Walking a nanobody across the DUF861 domain-containing protein from *Glutamicibacter*

The target is a DUF861 domain-containing protein from *Glutamicibacter*, and the sequence shown may be one domain of it: MTGFSSQPTSDELLELPITHHPINTAQRIEGQVPATTGFQQLSNLGEAEIGIWEMSPGAMQDIEADEYFAVLRGRGQLQILAEDGTVAQDFTLAAGTSLRLTAGMRTRWTVAETLRKIYFTL
The starting binder is a nanobody, numbered here straight along its chain: QVQLVESGGGLVQAGGSLRLSCAASGSIDPGNYMGWYRQAPGKQRELVATINDDGNTLYADSVKGRFTISRDNAKNTVYLQMNSLKPEDTAVYYCRHREMTSSLGAYYWGQGTQVTVSS

Modelled complex:
């Protein structure tokens, strides 16, 4: 068994300060307010990384990794795009929303209130 | 793309010290972290220590107080100072780079460097 013992409290999960950086040029969506993002690794479960990710109000496009996440706070929308760029799925993000993302999915994130999620990724 | 080059492994007697280095090159985005994982024969790879580009660190309980991670952002290099080494620290040590501003799974592993601690 691994000996990793990082055990954040609920207050730490919700309030841990996360340093943000501007999204890169490829993540920007023309005509939309660009967001900032950041994250902090908290622990591992085997090779799976567990951490906190945060996005400021604004928009971002991305190509995803294998990930499971649950939203801790904030509000927004997540769109999954088909290969032709049309929206295949559209999800409302709010506290309690949880989703599985698979590597290679193309996404658009639109955040209205700073969004914080706990994530699990390989 | 990020390439990682580890160095500093070797054979050392229990109680001794080693310093591992990992230099990252290529397209290094801001908001990343680097770290060390290790894998002993027959065991799963486990986290040893990580450090982000702001200097925030995370250590496995088994190494706290004995190992220190640090980084030189100008050289994109992370170091692991390993003191008071025990035979249980014997493993292949891998450097990992993870981008913090992307959810793409942009992470990279080095080839690994062997650390062997004799009793």
């Amino acid at each position: 068994m691994t000996g990793f013992s990082s055990q954040p409290t609920s207050d730490e999960l919700l309030e841990l300060p996360i340093t943000h950086h501007p999204i890169n040029t490829a993540q920007r969506i023309e005509g939309q307010v660009p967001a900032t993002t950041g994250f902090q690794q908290l622990s591992n479960l085997g090779e799976a990384e567990i951490g906190i990710w945060e996005m400021s109000p604004g928009a971002m496009q991305d190509i995803e990794a294998d990930e499971y996440f649950a939203v801790l706070r904030g509000r927004g929308q997540l769109q999954i795009l088909a290969e032709d760029g049309t929206v295949a799925q559209d999800f409302t993000l709010a506290a309690g929303t949880s989703l599985r993302l698979t590597a290679g999915m193309r996404t658009r994130w639109t955040v209205a209130e700073t969004l914080r999620k706990i994530y699990f990724t390989l | 793309q990020v390439q990682l080059v580890e160095s500093g492994g070797g054979l050392v007697q229990a109680g001794g010290s080693l310093r591992l280095s990992c230099a990252a090159s290529g397209s290094i985005d801001p908001g990343n972290y680097m770290g060390w994982y290790r894998q002993a024969p027959g065991k799963q790879r486990e986290l040893v220590a990580t450090i982000n580009d702001d200097g925030n660190t995370l250590y496995a309980d088994s190494v706290k107080g004995r190992f220190t991670i640090s980084r030189d952002n100008a050289k994109n290099t992370v170091y692991l100072q390993m003191n008071s080494l025990k035979p249980e620290d014997t493993a292949v040590y891998y450097c990992r780079h993870r981008e913090m501003t992307s959810s793409l799974g942009a992470y990279y592993w080095g080839q690994g460097t062997q650390v062997t601690v004799s009793s």
The structures and the binding effects described below are all computed estimates, and none has been tested by experiment.

The first round made three swaps: tyrosine 33 to phenylalanine in CDR1, leucine 58 to threonine in CDR2, and methionine 100 to glutamine in CDR3. In the parent, Tyr33 lay against the target's Phe39, Gln41 and Glu49 and hydrogen-bonded to the last two. Leu58 covered Gln41 and Leu42, and Met100 sat on Phe39. From what the model said, the trio likely diminished binding, so the parent stayed. The variant's placement was too uncertain for its new contacts to be read. One possible reason is that threonine offers less greasy surface than leucine beside the target's Leu42.

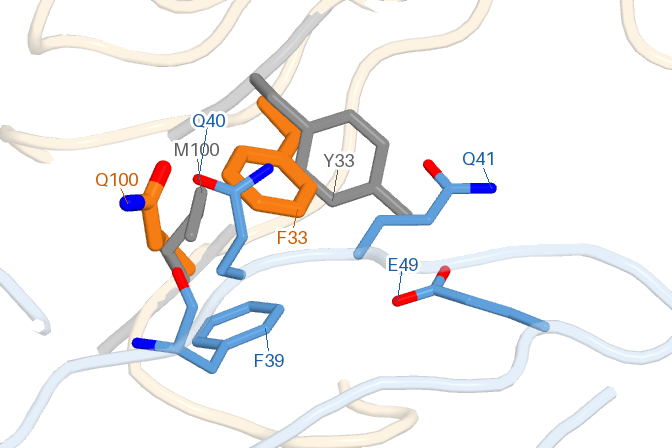
Tyrosine 33 to phenylalanine and methionine 100 to glutamine, with old side chains gray, new ones orange and target residues Phe39, Gln40, Gln41 and Glu49 blue; the variant is laid onto the earlier design's pose. Here and below, any dashes link polar atoms that lie close in one sampled model; the discussion ignores those that don't recur across predictions.

Round two took the same parent and swapped aspartate 54 to proline and asparagine 56 to arginine, both in CDR2, plus arginine 96 to asparagine in CDR3. Asp54 had hydrogen-bonded to the target's Thr19 and rested on it, Asn56 had only grazed Gln40, and Arg96 had formed a salt bridge with Glu49. Relative to the parent, the set was predicted to leave the association about the same, and it was not carried forward. The pose shifted. Pro54 kept only a light touch on Thr19 and Asn96 had no lasting contact, but Arg56 reached Leu16 and hydrogen-bonded to the backbone of Pro17, while the binder's Tyr107 gained a hydrogen bond to Glu49. These gains may have offset the losses.

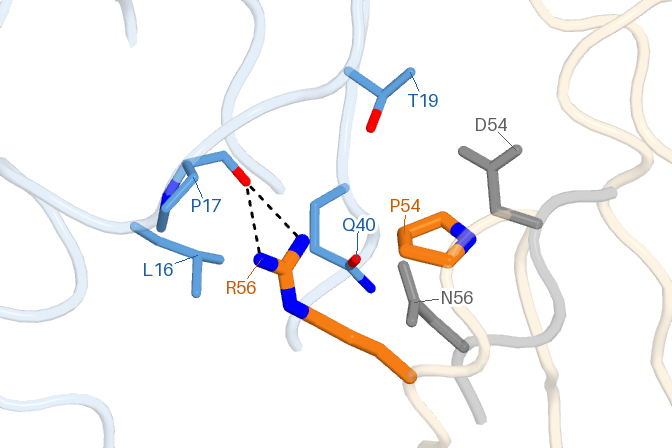
Aspartate 54 to proline and asparagine 56 to arginine, near target residues Leu16, Pro17, Thr19 and Gln40.

Round three swapped leucine 58 to aspartate, glycine 105 to glutamate and tyrosine 107 to threonine, the last two in CDR3. Leu58 still covered Gln41 and Leu42 in the parent. Gly105 lightly met the target's Ala65, and Tyr107 lay on Leu122 and hydrogen-bonded to its backbone. Predicted binding, given these swaps, dropped, and the parent was kept. The new contacts could not be read with confidence. A charged aspartate is a poor match for the greasy side chain of Leu42, which may be part of the story.

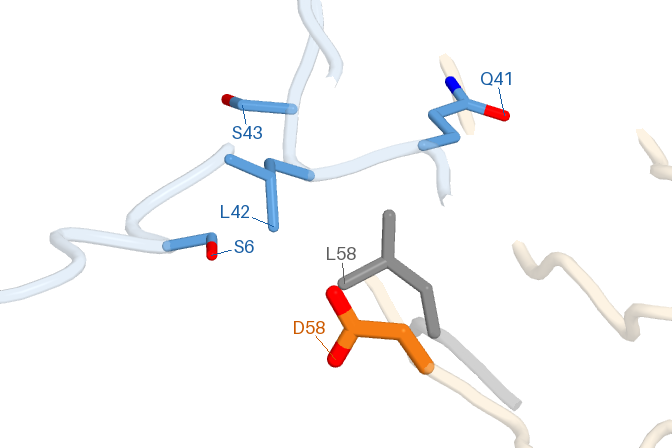
Leucine 58 to aspartate, laid onto the earlier design's pose, with target residues Ser6, Gln41, Leu42 and Ser43.

Round four swapped threonine 50 to glutamine in CDR2, and threonine 101 to isoleucine and serine 103 to threonine in CDR3. Thr50 had brushed Gln41. Thr101 used its backbone to hydrogen-bond to the target's Gln27 and Thr37. Ser103 hydrogen-bonded to Asp62 through its backbone and to Glu64 through its side chain. From what the model said, the combination likely diminished binding, and the parent remained. With no reliable placement for the variant, the contacts do not explain why.

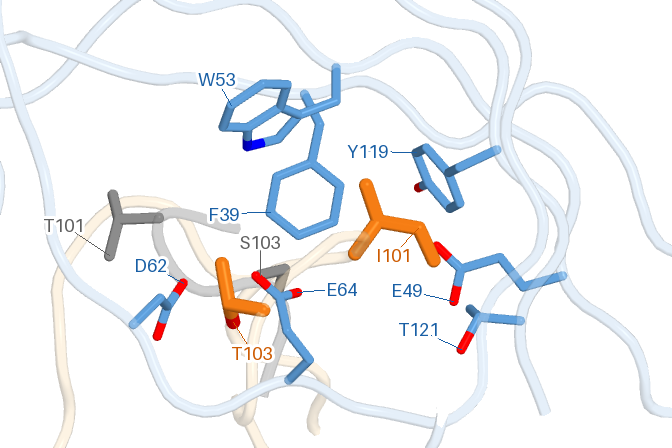
Threonine 101 to isoleucine and serine 103 to threonine, laid onto the earlier design's pose, with target residues Phe39, Glu49, Trp53, Asp62, Glu64, Tyr119 and Thr121.

Round five swapped glycine 31 to histidine in CDR1, leucine 58 to tyrosine, and tyrosine 107 to phenylalanine. Gly31 had made slight contact with the target's His21 and Phe39; Leu58 and Tyr107 held the places already described, over Gln41 and Leu42 and at Leu122. Relative to the parent, the set was predicted to weaken the association, so it was dropped. Its contacts were again unclear. The bulkier tyrosine may not fit where leucine did, though the other two swaps could equally be involved.

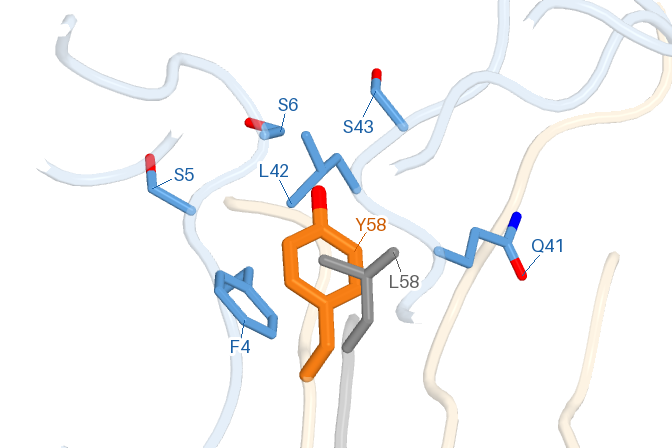
Leucine 58 to tyrosine, near target residues Phe4, Ser5, Ser6, Gln41, Leu42 and Ser43.

Round six stayed within CDR3: leucine 104 to phenylalanine, glycine 105 to alanine, and tyrosine 107 to leucine. Leu104 had paired backbone to backbone with the target's Ile63 and Ala65, Gly105 had grazed Ala65, and Tyr107 had held Leu122. Predicted binding, given this set, stayed about level, and the parent was retained. Phe104 lost the backbone pairing but lay against Glu67 and Tyr119, which may have compensated. Ala105 still lightly met Ala65, and Leu107 kept only a faint contact with Leu122.

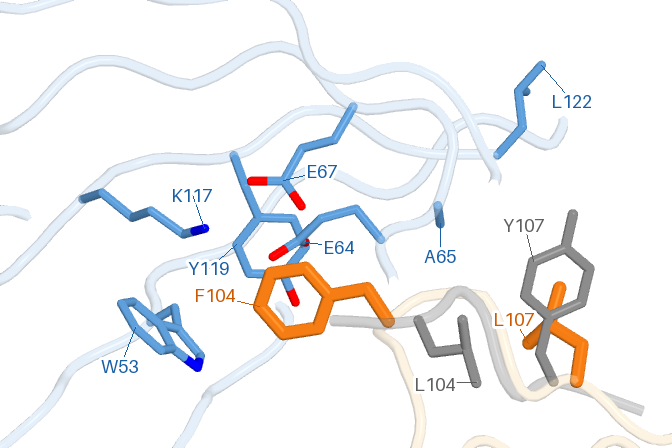
Leucine 104 to phenylalanine and tyrosine 107 to leucine, with target residues Trp53, Glu64, Ala65, Glu67, Lys117, Tyr119 and Leu122.

Round seven swapped leucine 58 to proline, threonine 101 to serine, and tyrosine 107 to histidine. The old residues covered Gln41 and Leu42, hydrogen-bonded through the backbone to Gln27 and Thr37, and held Leu122, respectively. From what the model said, the trio likely diminished binding, and the parent stood. No trustworthy contacts emerged. Proline has a smaller greasy side chain than leucine and may cover Leu42 less well, but the swaps were not separated.

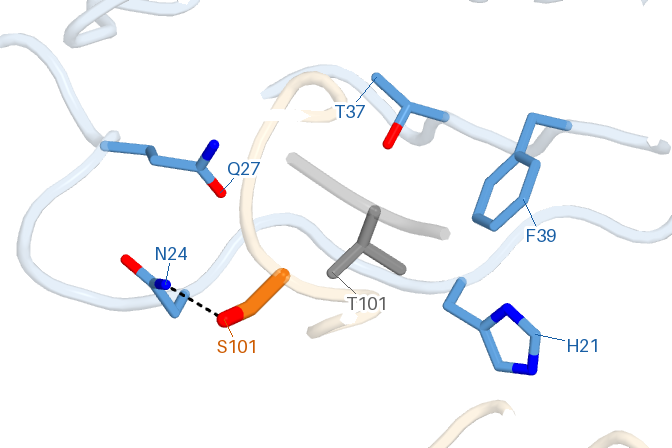
Threonine 101 to serine, near target residues His21, Asn24, Gln27, Thr37 and Phe39.

Round eight swapped tyrosine 33 to phenylalanine, asparagine 56 to glutamate, and leucine 104 to proline. Tyr33 touched Phe39, Gln41 and Glu49, Asn56 skimmed Gln40, and Leu104 supplied the backbone pairing with Ile63 and Ala65. Relative to the parent, the set was predicted to weaken the association, and it was set aside. The new contacts were not resolved. Proline is poorly suited to backbone pairing, which may have hurt, although round six suggested that losing this pairing can be tolerated when something replaces it.

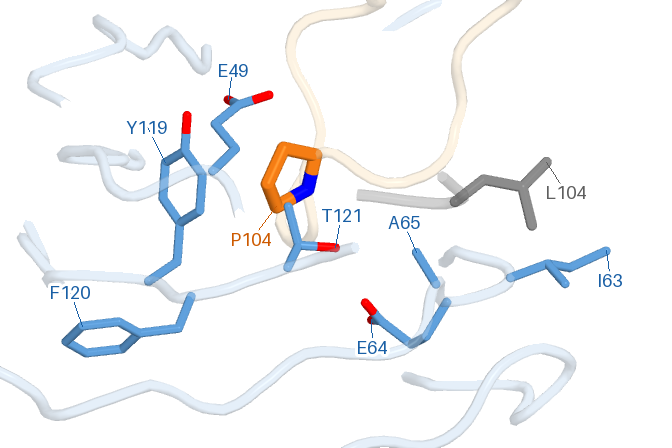
Leucine 104 to proline, laid onto the earlier design's pose, with target residues Glu49, Ile63, Glu64, Ala65, Tyr119, Phe120 and Thr121.

Round nine swapped aspartate 29 to phenylalanine and tyrosine 33 to leucine, both in CDR1, and methionine 100 to serine in CDR3. Asp29 had made only slight contact with the target's Asn24. Tyr33 had its contacts and hydrogen bonds at Gln41 and Glu49, and Met100 sat on Phe39. Predicted binding, given these swaps, rose, and the variant became the new parent. Phe29 now lay firmly against Asn24, Leu33 gave up the hydrogen bonds but still covered Phe39 and Gln41, and Ser100 stayed on Phe39. Phenylalanine's broader surface at Asn24 may have contributed, but the three swaps cannot be told apart.

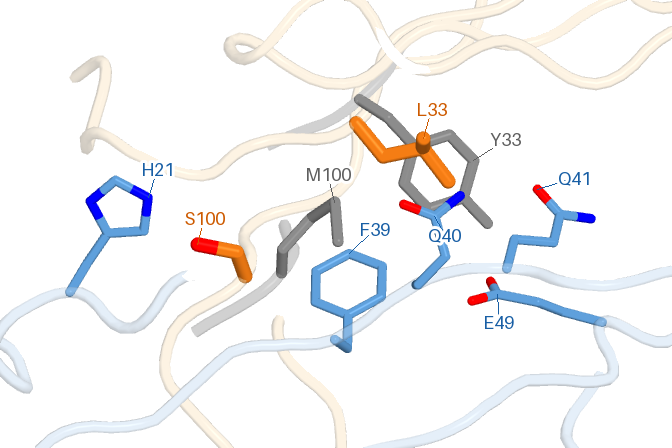
Tyrosine 33 to leucine and methionine 100 to serine, with target residues His21, Phe39, Gln40, Gln41 and Glu49.

Round ten, built on that new parent, swapped glycine 31 to aspartate, aspartate 54 to asparagine, and leucine 58 to alanine. Gly31 lightly met His21 and Phe39, Asp54 hydrogen-bonded to Thr19, and Leu58 covered Gln41 and Leu42. From what the model said, the set likely diminished binding by a wide margin, so the parent stayed. The variant's contacts were not dependable. Alanine's much smaller side chain would leave Leu42 less covered, one plausible part of the loss.

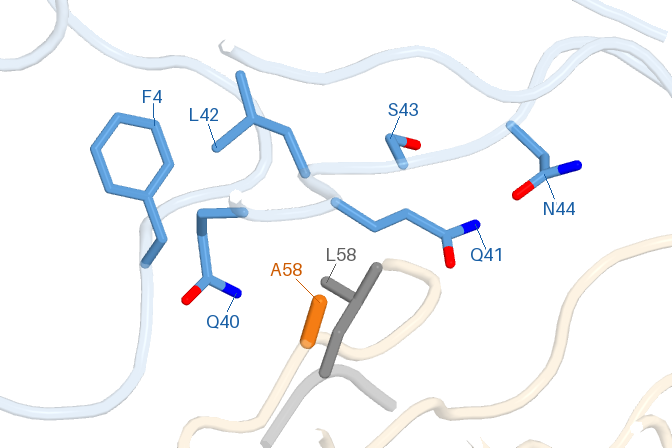
Leucine 58 to alanine, near target residues Phe4, Gln40, Gln41, Leu42, Ser43 and Asn44.

Round eleven swapped threonine 101 to glycine, serine 103 to leucine, and glycine 105 to serine. In this parent, Thr101 hydrogen-bonded to Gln27 through both backbone and side chain. Ser103 reached Asp62 through its backbone and Asp62 and Glu64 through its side chain, while Gly105 had no lasting contact. Relative to the parent, the trio was predicted to leave the association about the same, and it was not adopted. Gly101 only skimmed Trp53 and Asp62, and Ser105 skimmed Ala65. Leu103 kept the backbone bond to Asp62 and lay over Gln27, Asp62 and Ile63, greasy contact that may have made up for the lost hydrogen bonds.

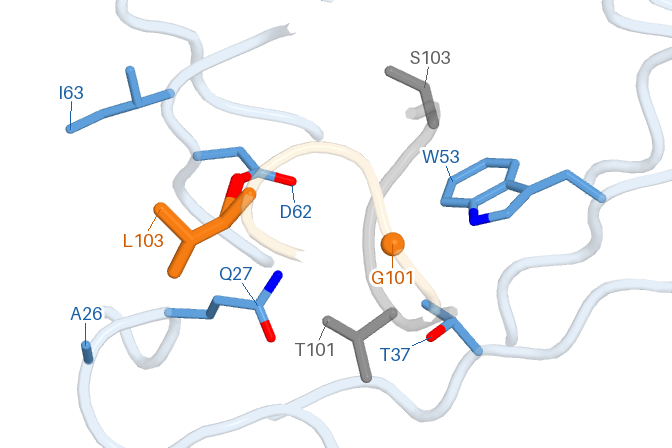
Threonine 101 to glycine and serine 103 to leucine, the old binder laid onto the new pose, with target residues Ala26, Gln27, Thr37, Trp53, Asp62 and Ile63.

Round twelve swapped threonine 101 to serine, serine 102 to glycine, and serine 103 to threonine. Thr101 and Ser103 held the hydrogen bonds just described, and Ser102 grazed Gln27 and Asp62. Predicted binding, given these swaps, stayed about level, and the parent was kept. Ser101 now hydrogen-bonded to Thr37 and, through its backbone, to Trp53, as did the backbone of Gly102. Thr103 kept its hydrogen bonds and added contact with Trp53 and Trp109. Meanwhile, the binder's Ser100 came away from Phe39, so gains and losses may have roughly cancelled.

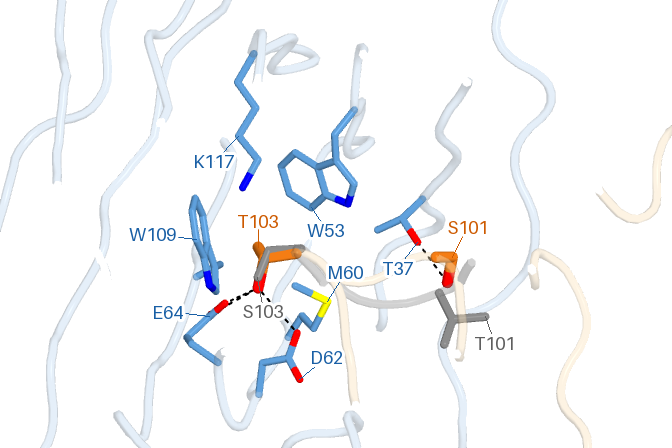
Threonine 101 to serine and serine 103 to threonine, with target residues Thr37, Trp53, Met60, Asp62, Glu64, Trp109 and Lys117.

Round thirteen swapped glycine 31 to asparagine, serine 103 to leucine, and tyrosine 107 to proline. Gly31 had brushed His21 and Phe39, Ser103 had hydrogen-bonded to Asp62 and Glu64, and Tyr107 had held Leu122 and its backbone. From what the model said, the set likely enhanced binding by a wide margin, and it became the new parent. The pose shifted. Asn31 settled on His21, Leu103 on Gln27 and Pro107 on Leu122. Leu33 reached Glu49, Thr50 hydrogen-bonded to Gln41, and Asn52 exchanged its hydrogen bond to Gln40 for one to the backbone of Phe39. Asp54 lost its hydrogen bond to Thr19, and Arg98 its contact with Phe39. The gain may come from this wider rearrangement; no single swap can claim it.

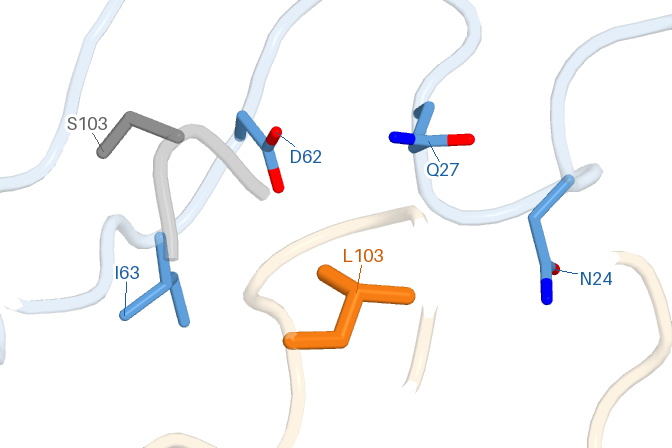
Serine 103 to leucine, the old binder laid onto the new pose, with target residues Asn24, Gln27, Asp62 and Ile63.

Round fourteen swapped phenylalanine 29 to histidine, asparagine 32 to aspartate, and leucine 58 to lysine. Phe29 now touched Asn24 only lightly, Asn32 brushed Phe39, and Leu58 covered Ser5, Gln41, Leu42 and Ser43. Relative to the parent, the set was predicted to weaken the association greatly, and it was rejected. His29 hydrogen-bonded to Asn24, and Asp32 still brushed Phe39. Lys58 hydrogen-bonded to the backbone of Ser5 but kept only Leu42 from leucine's wider contact. Elsewhere, Leu33 left Glu49 and Asn52 left Phe39. Trading leucine's greasy cover for a charge may have cost more than the new hydrogen bonds returned.

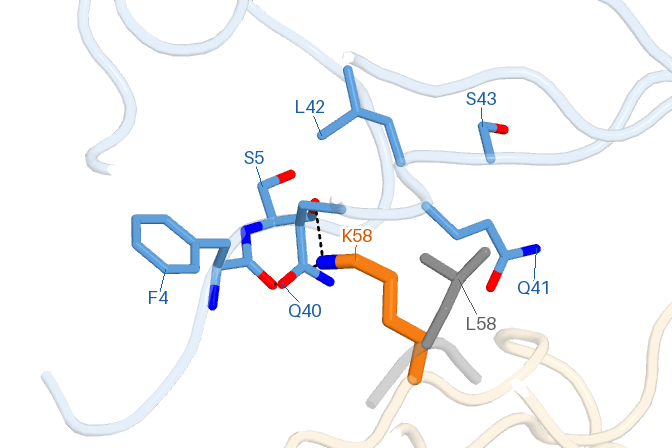
Leucine 58 to lysine, with target residues Phe4, Ser5, Gln40, Gln41, Leu42 and Ser43.

Round fifteen swapped leucine 58 to arginine and tyrosine 59 to asparagine in CDR2, and leucine 103 to phenylalanine in CDR3. Leu58 had the same broad cover, Tyr59 lightly met Phe4 and Ser5, and Leu103 lay on Gln27. Predicted binding, given these swaps, dropped sharply, and the parent stayed. Arg58 hydrogen-bonded to the backbones of Gly3 and Gln41, Asn59 grazed Gly3, and Phe103 covered Ala26 and Gln27. Thr101 also gained contacts, but Asn52 lost Phe39 and Asn56 lost Gln40. As with lysine, a charged side chain may be a poor substitute for leucine's greasy one.

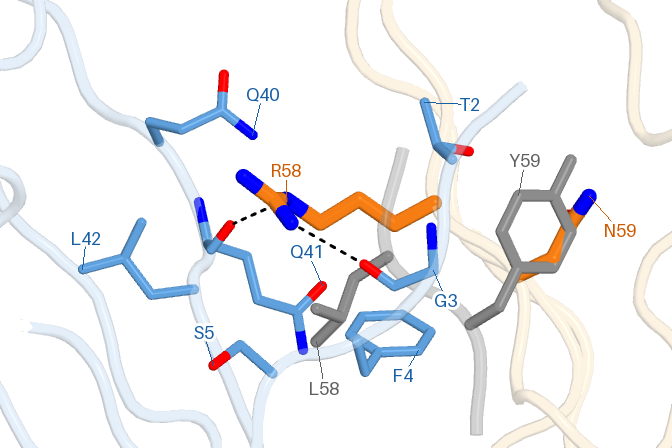
Leucine 58 to arginine and tyrosine 59 to asparagine, with target residues Thr2, Gly3, Phe4, Ser5, Gln40, Gln41 and Leu42.

The overall best was the round thirteen design, predicted to bind far better than the start. It carries phenylalanine 29, asparagine 31, leucine 33, serine 100, leucine 103 and proline 107: QVQLVESGGGLVQAGGSLRLSCAASGSIFPNNLMGWYRQAPGKQRELVATINDDGNTLYADSVKGRFTISRDNAKNTVYLQMNSLKPEDTAVYYCRHRESTSLLGAPYWGQGTQVTVSS

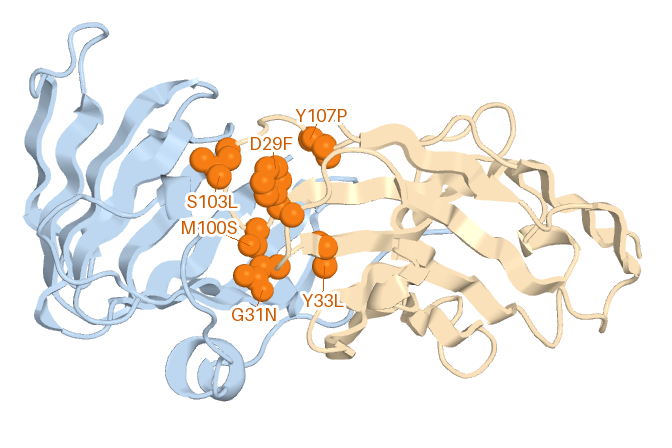
The whole final complex, with the target pale blue, the binder pale orange and the side chains that differ from the start shown as orange spheres.

What do the predictions favor against this target? Most consistently, leucine at 58, a greasy side chain over Ser5, Gln41, Leu42 and Ser43. Threonine, aspartate, tyrosine, proline, alanine, lysine and arginine all appeared there in losing sets, though always with other swaps. Leucine at 33 suits Phe39, Gln41 and Glu49, while phenylalanine there lost twice in company. At 31, small, uncharged asparagine sits well on His21; histidine and aspartate came in losing sets.

In CDR3, arginines 96 and 98 offer positive charge to Glu49, although asparagine at 96 was tolerated once. Position 103 accepts leucine over Gln27, but phenylalanine came with a large loss. Proline at 107 belongs to the best design, and leucine there held level, whereas threonine, phenylalanine and histidine accompanied losses. Near Ala65, position 105 tolerated alanine and serine, but glutamate appeared in a losing set. Arg45, never varied, pairs with Glu47. The safest course is to keep leucine 58, keep positive charge facing Glu49, and avoid putting charge where the target offers a greasy surface.